Mutating an antibody Fv against Sphingomonas TorD

The target was the cytoplasmic chaperone TorD from Sphingomonas, possibly just one domain of it: MEQLSPTDALREAISRVGSQSAMGRLVGVTQAAVWGWLKLNKPLPAEHVLLVERETGIPKEVLRPDIYPDDSATPRASLEPAR

The starting binder was this heavy and light chain pair: VH: QVQLQQSGAELVKPGASVKLSCKASGYTFTIYDIYWVKQRPGQGLEWIGEIDPNDGITNFNEKFKSKATLTVDKSSSTAYMQLSSLTSEDSAVYYCTRGDYGAYWGQGTLVTVSA VL: DIQMTQSPASLSVSVGETVTITCRASENIDNFLAWYQQKQGKSPQLLVYAADKLEDGVPSRFSGSGSGTQYSLKINSLQSEDFGSYYCQHFKSAPYTFGGGTKLEIK

Computed backbone of the complex, before any changes:
Amino acid sequence: MEQLSPTDALREAISRVGSQSAMGRLVGVTQAAVWGWLKLNKPLPAEHVLLVERETGIPKEVLRPDIYPDDSATPRASLEPAR
Amino acid sequence: QVQLQQSGAELVKPGASVKLSCKASGYTFTIYDIYWVKQRPGQGLEWIGEIDPNDGITNFNEKFKSKATLTVDKSSSTAYMQLSSLTSEDSAVYYCTRGDYGAYWGQGTLVTVSA
Amino acid sequence: DIQMTQSPASLSVSVGETVTITCRASENIDNFLAWYQQKQGKSPQLLVYAADKLEDGVPSRFSGSGSGTQYSLKINSLQSEDFGSYYCQHFKSAPYTFGGGTKLEIK
Repeated sequence: MEQLSPTDALREAISRVGSQSAMGRLVGVTQAAVWGWLKLNKPLPAEHVLLVERETGIPKEVLRPDIYPDDSATPRASLEPAR
Repeated sequence: QVQLQQSGAELVKPGASVKLSCKASGYTFTIYDIYWVKQRPGQGLEWIGEIDPNDGITNFNEKFKSKATLTVDKSSSTAYMQLSSLTSEDSAVYYCTRGDYGAYWGQGTLVTVSA
Repeated sequence: DIQMTQSPASLSVSVGETVTITCRASENIDNFLAWYQQKQGKSPQLLVYAADKLEDGVPSRFSGSGSGTQYSLKINSLQSEDFGSYYCQHFKSAPYTFGGGTKLEIK
């Protein structure tokens, strides 16, 4: 099973929330900030990870594997975004 | 490849309404806000308002809140702005642009309000 | 609402000169600022986003700088194609207002 890059996980989170502006409203930033993360190939900022996991179902270990390492040896098969 | 194609020039009488269109292509229409901008001849740019095509939520410059109505049609990837109770002060070029720092602009629609 | 004060309103300079255009925001805009060039009869074109990041395809003689409430666009070694109007716009919070513009004219 292929795991999403952190930036692709952010794109999937935005798709599940509906729009960049909807993500901005969820996490308390502007659309310009959300767009900037994607433009610069950044992952979701750490302070938003738990909220976005709760609201989108995308695991924190996928959104920020550098902060929330997956202790499982096997990637989860159920992560199937609209790729 | 991203393109915002605006409707053609309008010649209208005072007191009438006009509905301008902005058709988006080359990207997922619902992901980005659409902004509308006014430019009177020889003058600067004014931000009118925005719409999130995903859910229809709008924000306006207070100056234009009673003048402009913003809508979208997701199925045609088209944003609309209706301008009501037209006066000569509404004669301008109107642009649509995407909410990503204005990286993409429509070509503009000239509206002329003539008595 | 956040007001953008852009200066100068117009500037007459020669090819090869260096110019600086400034925008002052009425409150902190956290680098959520763009600079545009508009040639007569054309749509505005993005030069700089996020205050200091050059849009792809824009010549390196253009640069943006600033933070907080004070921002600048610098054009080094002006070319004949650089004459036109320049605008800043903030993206901190709606309404996303523009500066009043700077008309850059040939001397």

The heavy chain met the target's loop residues G18 and S19 and its helical Q20, S21 and R25. Both chains lay against the helix carrying Q31, A32, A33 and W35, and the light chain reached on to K39 and L40. Binder residues are labelled heavy or light here, and unlabelled ones are the target's. Numbering runs sequentially along each chain rather than following an antibody scheme.

All structures and effects below are unverified predictions from a structural model, not measurements. Each step was made on the baseline, meaning the best design up to that point.

Step 1 mutated Y to N at heavy position 35, and the binder was predicted to bind about as strongly as before. This CDR-H1 tyrosine had only grazed Q31, and asparagine made no lasting contact. Elsewhere, light F91 gained a backbone hydrogen bond to T30 while light F32 left A32. The ring apparently contributed little, and the baseline stayed.

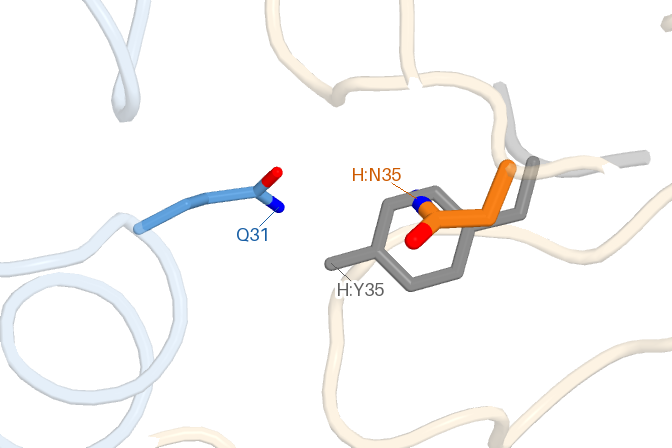
Y to N at heavy position 35 beside Q31, with the old side chain gray, the new one orange and target residues blue. These views use one predicted model apiece and draw its polar contacts as dashes; the text follows the consensus of the predictions, so the two can differ.

In step 2, with D to L applied at heavy position 52, predicted binding was greatly reduced. The CDR-H2 aspartate had hydrogen-bonded to S19 and formed a salt bridge with R25. Leucine can do neither, which probably explains the loss, although the mutant could not be placed reliably enough to read its contacts. The aspartate was kept.

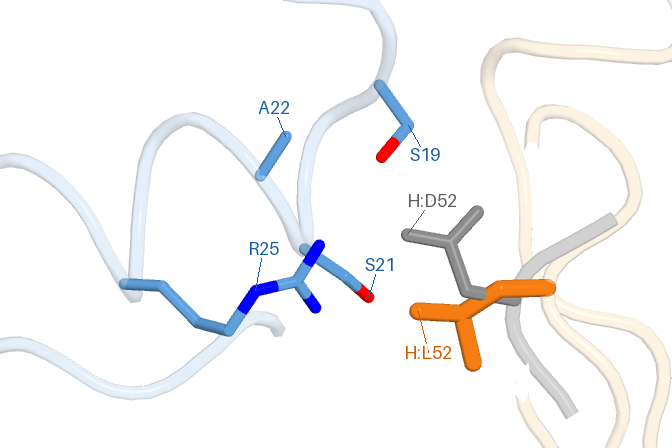
D to L at heavy position 52, with S19, S21, A22 and R25.

Step 3 was D to S at heavy position 33, and relative to the baseline, predicted binding improved. Serine kept this CDR-H1 position's hydrogen bond to S21 and turned a simple contact with Q31 into a backbone hydrogen bond. Light F91 and light Y96 both engaged T30, while light F32 lost A32. A smaller, neutral hydrogen bonder may fit here without the cost of burying a charge. This became the baseline.

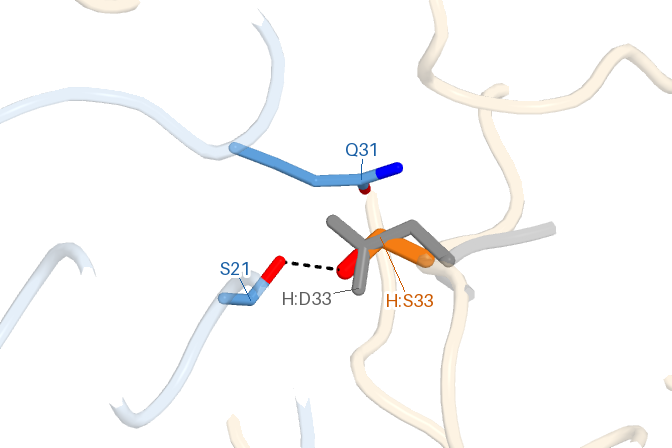
D to S at heavy position 33, with S21 and Q31.

Under step 4's mutations, D to L at heavy position 55 and Y to P at light position 96, the modelled interface became much weaker. Heavy D55's salt bridge with R25 gave way to a glancing leucine contact, and the proline in CDR-L3 lost the tyrosine's contact with T30. Heavy N54 also left G18 and S19. Either the missing charge or a proline-distorted loop could have been responsible, and both mutations were dropped.

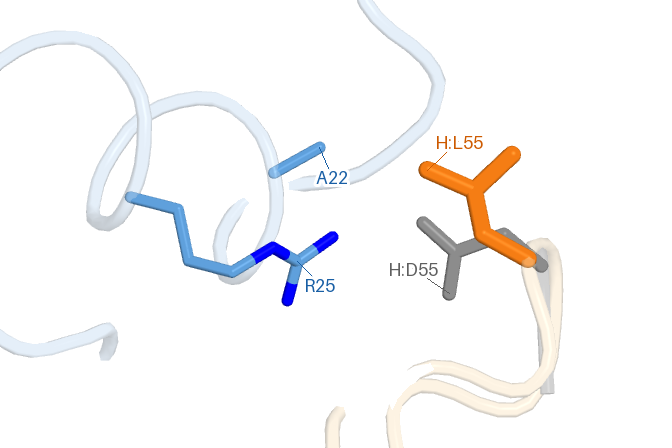
D to L at heavy position 55, with A22 and R25.

In step 5, the binder carrying F to Y at light position 32 showed essentially no change in predicted affinity. Both rings rested against A33 from CDR-L1, and the added hydroxyl found no hydrogen-bonding partner on the target. The baseline kept phenylalanine.

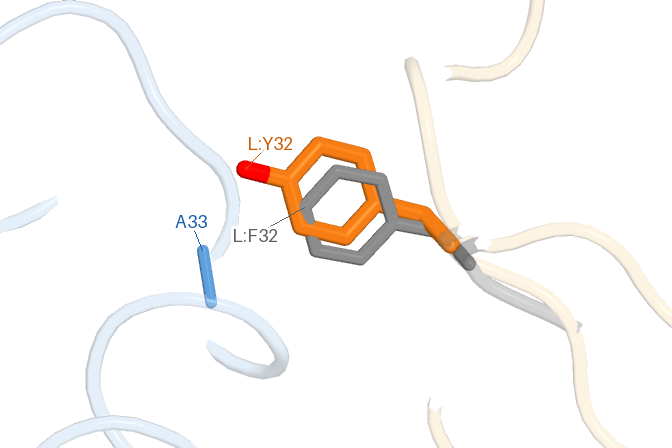
F to Y at light position 32, with A33.

After step 6, Y to G at light position 96, computed binding was about the same. The T30 contact disappeared, while heavy Y32 picked up Q31. So this ring looked dispensable, which points the step 4 loss toward heavy D55 or toward something particular to proline. The baseline was unchanged.

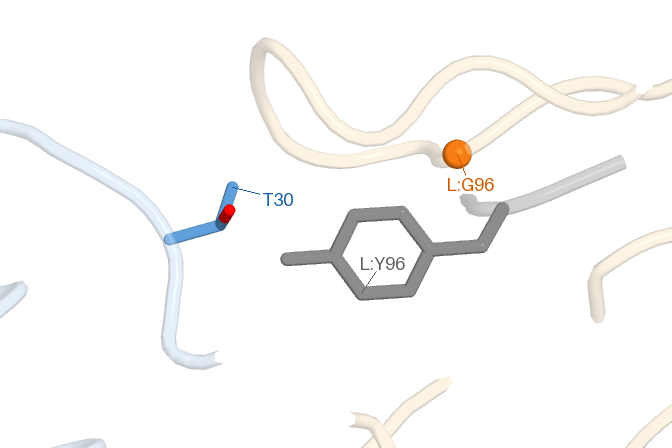
Y to G at light position 96, with T30.

Step 7 mutated Y to E at light position 49, and the binder was expected to bind about as strongly as the baseline. This framework tyrosine had lain against W35 and K39. Glutamate hydrogen-bonded to W35 and formed a salt bridge with K39, but light D56 lost its own bridge to that lysine. The new charge may simply have replaced an existing pairing, and it was not retained.

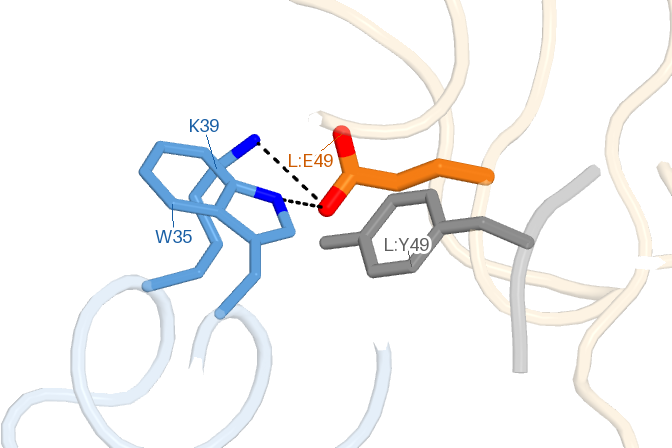
Y to E at light position 49, with W35 and K39.

In step 8, with G to S applied at heavy position 99, predicted binding was enhanced. The CDR-H3 glycine had only brushed Q31 and A32, whereas serine hydrogen-bonded to Q31 through both backbone and side chain. Light F32 also regained A32. These gains apparently outweighed the loss of heavy S33's backbone bond to Q31 and light D56's bridge to K39. A small hydroxyl seems well suited to reaching the glutamine, and the mutation joined the baseline.

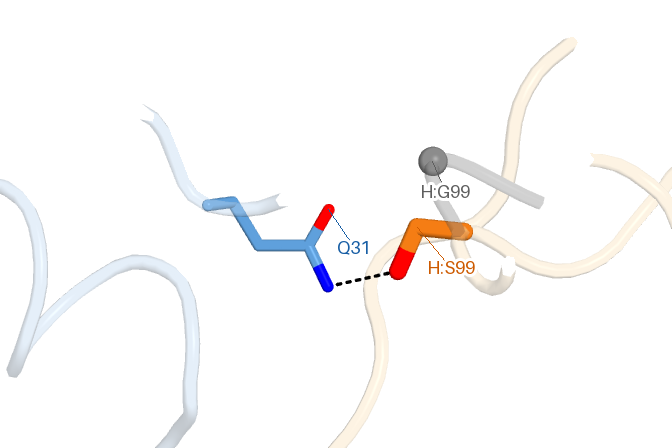
G to S at heavy position 99, with Q31.

Step 9 was F to Q at light position 32, and predicted binding deteriorated sharply. By then the phenylalanine covered T30, A32 and A33, while glutamine offered only a hydrogen bond to T30. Alanines expose small nonpolar surfaces that a flat ring covers well, so the polar bond was probably a poor trade. That also fits tyrosine being tolerated earlier. Phenylalanine stayed.

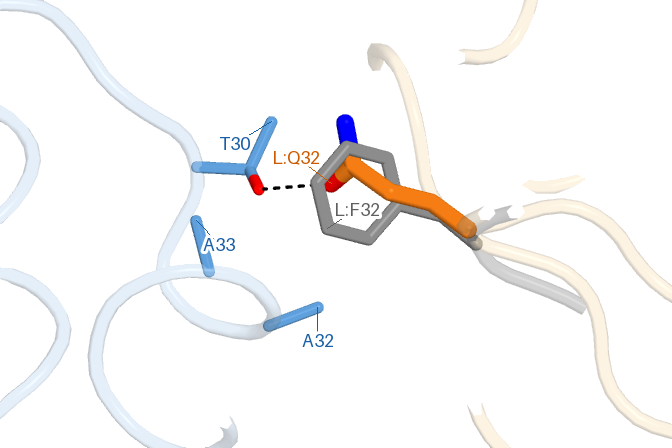
F to Q at light position 32, with T30, A32 and A33.

Under step 10's mutations, I to N at both heavy position 31 and heavy position 57, the modelled interface became weaker. Heavy I31 had leaned on Q20 and shared a backbone-to-backbone hydrogen bond with it, but asparagine hardly reached that residue. Heavy N57 made fuller contact with R25 than isoleucine had. Heavy Y32 also lost Q20, and heavy S99 lost its backbone bond to Q31. Loosening around Q20 is a plausible cause, though the mutations were not separated. Neither was kept.

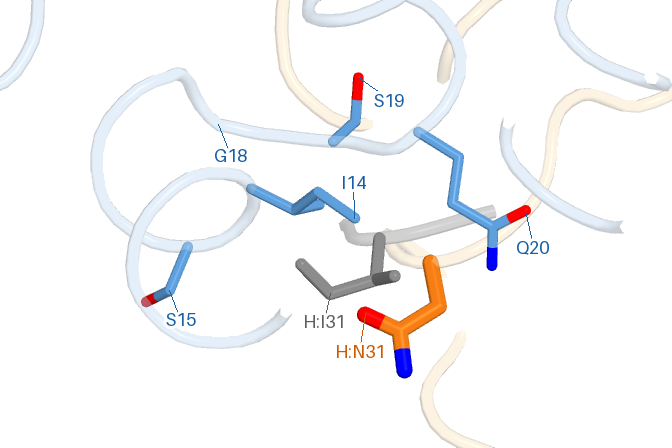
I to N at heavy position 31, with I14, S15, G18, S19 and Q20.

In step 11, the binder carrying D to N at heavy position 100 and F to G at light position 91 showed a large loss of predicted affinity. In CDR-H3, asparagine kept the aspartate's contact with W35 and added A32. In CDR-L3, glycine lost the backbone hydrogen bond to T30, and heavy S99's backbone bond to Q31 went too. This step alone could not assign the loss to either mutation, and the baseline stood.

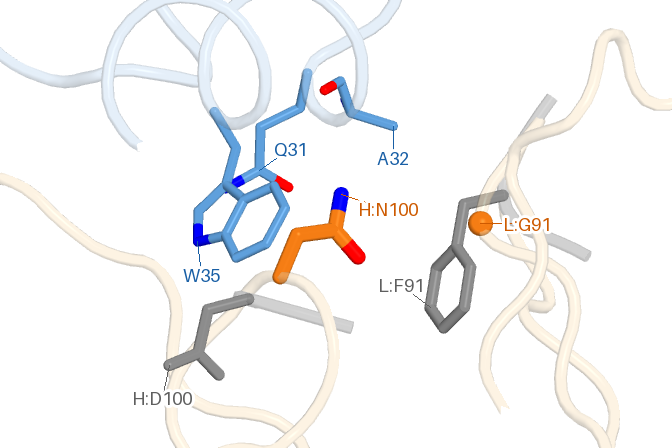
D to N at heavy position 100 and F to G at light position 91, with Q31, A32 and W35.

After step 12, F to G at light position 91 alone, computed binding was much weaker. The backbone hydrogen bond to T30 vanished again, leaving only faint contact with T30 and A32, despite a new bridge from light E55 to K39. Glycine has the backbone atoms for that bond, so the ring probably held the loop in position to make it. This mutation was sufficient for a loss like step 11's, and it was discarded.

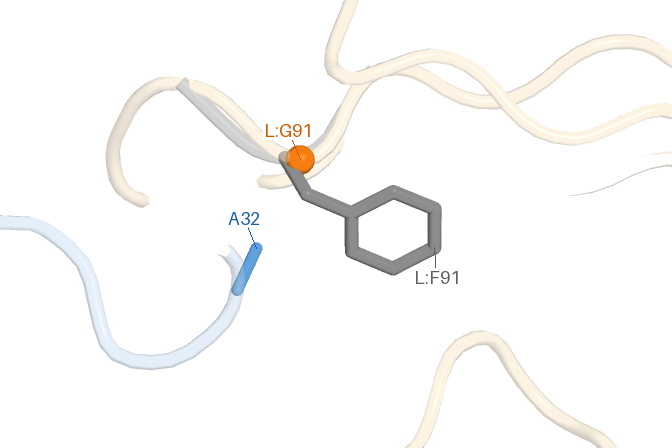
F to G at light position 91, with A32.

Step 13 mutated N to S at heavy position 54 and D to A at heavy position 100, and the binder was predicted to bind more strongly. Heavy S54 kept the contact with G18 but gave up S19. Heavy A100 touched Q31, A32 and W35, where aspartate had met only W35. Heavy I31 also reached I14, and light E55 bridged to K39. A small nonpolar side chain plausibly suits the surface around A32 and W35 better than a charge, but neither mutation was tested alone. Both entered the baseline.

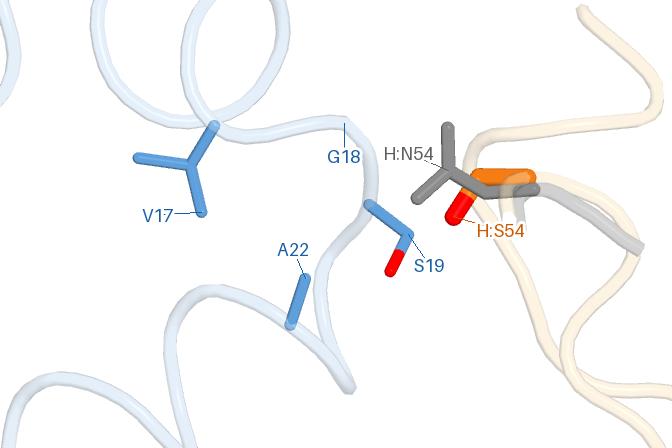
N to S at heavy position 54, with V17, G18, S19 and A22.

In step 14, with K to I applied at light position 92, predicted binding was maintained. Both side chains merely skimmed T30, so this CDR-L3 position was probably too peripheral for its charge to matter. Lysine stayed.

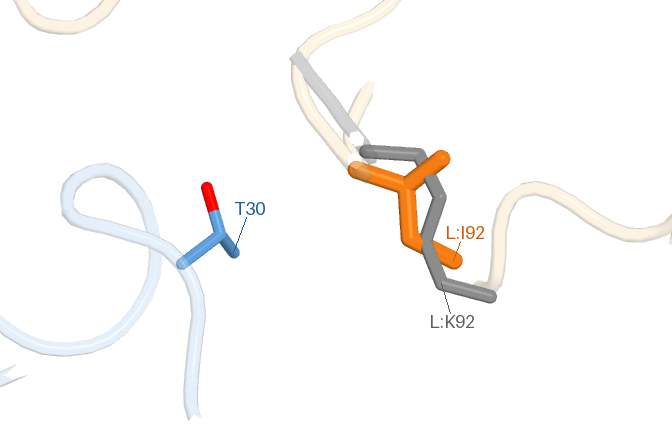
K to I at light position 92, with T30.

Step 15 was Y to R at heavy position 101, and predicted binding deteriorated severely. The CDR-H3 tyrosine had sat against A32 and W35, and the arginine mutant gave no trustworthy bound arrangement. Presumably a flexible, charged side chain could not replace the ring on this nonpolar patch, especially with the positive K39 nearby. Tyrosine was retained.

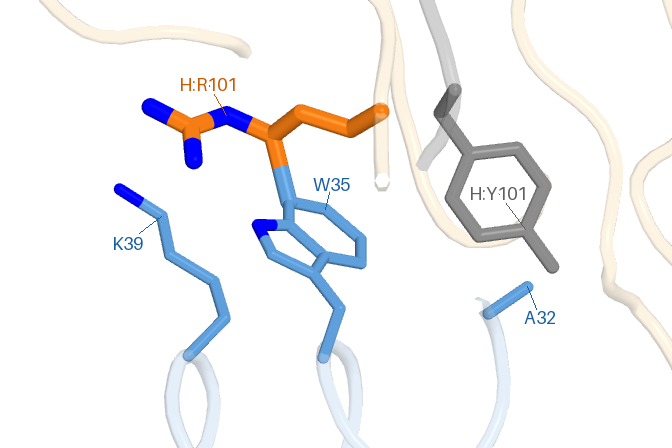
Y to R at heavy position 101, with A32, W35 and K39.

Under step 16's mutation, Y to F at light position 49, the modelled interface became neither clearly stronger nor weaker. Phenylalanine kept W35 and K39 and added L40. Together with the glutamate result, this suggested a permissive position with no need for the hydroxyl. The baseline did not move.

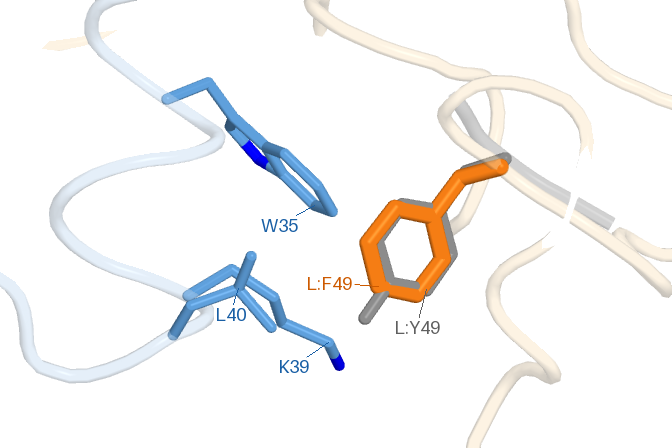
Y to F at light position 49, with W35, K39 and L40.

In step 17, the binder carrying I to H at heavy position 31 and D to H at heavy position 52 showed a large loss of predicted affinity. Heavy I31 had engaged I14 and Q20, and heavy D52 had engaged S19, S21 and R25. The mutant's placement was too uncertain to give new contacts. As with leucine, removing the acid beside R25 may have been enough, though heavy H31 could have contributed. Neither was carried forward.

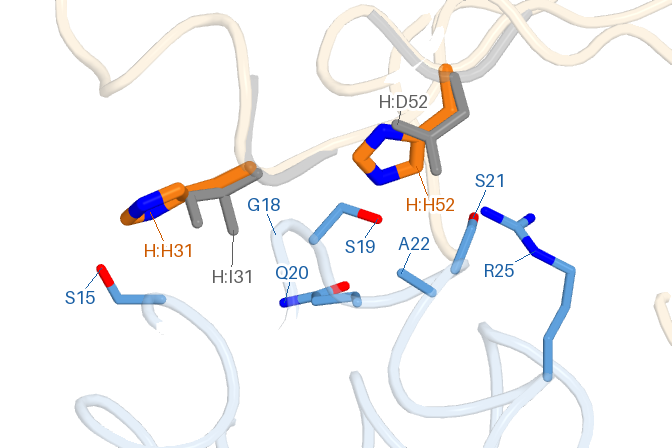
I to H at heavy position 31 and D to H at heavy position 52, laid onto the earlier design's pose, with S15, G18, S19, Q20, S21, A22 and R25.

The best design overall was the step 13 baseline: VH: QVQLQQSGAELVKPGASVKLSCKASGYTFTIYSIYWVKQRPGQGLEWIGEIDPSDGITNFNEKFKSKATLTVDKSSSTAYMQLSSLTSEDSAVYYCTRSAYGAYWGQGTLVTVSA VL: DIQMTQSPASLSVSVGETVTITCRASENIDNFLAWYQQKQGKSPQLLVYAADKLEDGVPSRFSGSGSGTQYSLKINSLQSEDFGSYYCQHFKSAPYTFGGGTKLEIK

It differed from the start only in the heavy chain, with D to S at position 33, N to S at 54, G to S at 99 and D to A at 100. It was predicted to bind far better than the start, with a confidently modelled interface.

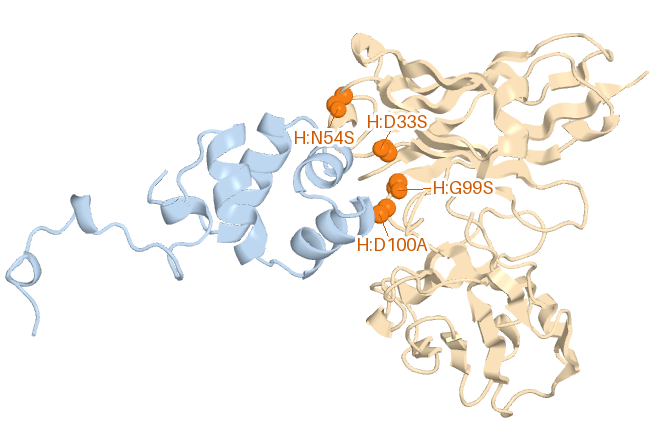
The whole final complex, with the target pale blue, the binder pale orange and the side chains that differ from the start as orange spheres.

For this target, the predictions favor an acid facing R25 at heavy 52, and probably another at heavy 55. They favor small hydrogen bonders at heavy 33 and heavy 99, serving S21 and Q31. Aromatic rings are preferred at heavy 101 against A32 and W35, at light 32 over T30, A32 and A33, and at light 91, apparently to support the backbone bond to T30. On evidence from paired mutations only, they also favor isoleucine at heavy 31 and small side chains at heavy 54 and heavy 100.

Heavy 35 and light 49 and 92 tolerated the substitutions tried, and light 96 tolerated glycine, but none offered a predicted gain. The predictions argue against removing the acids near R25, replacing the rings over A32 with polar or charged side chains, and cutting light F91 down to glycine.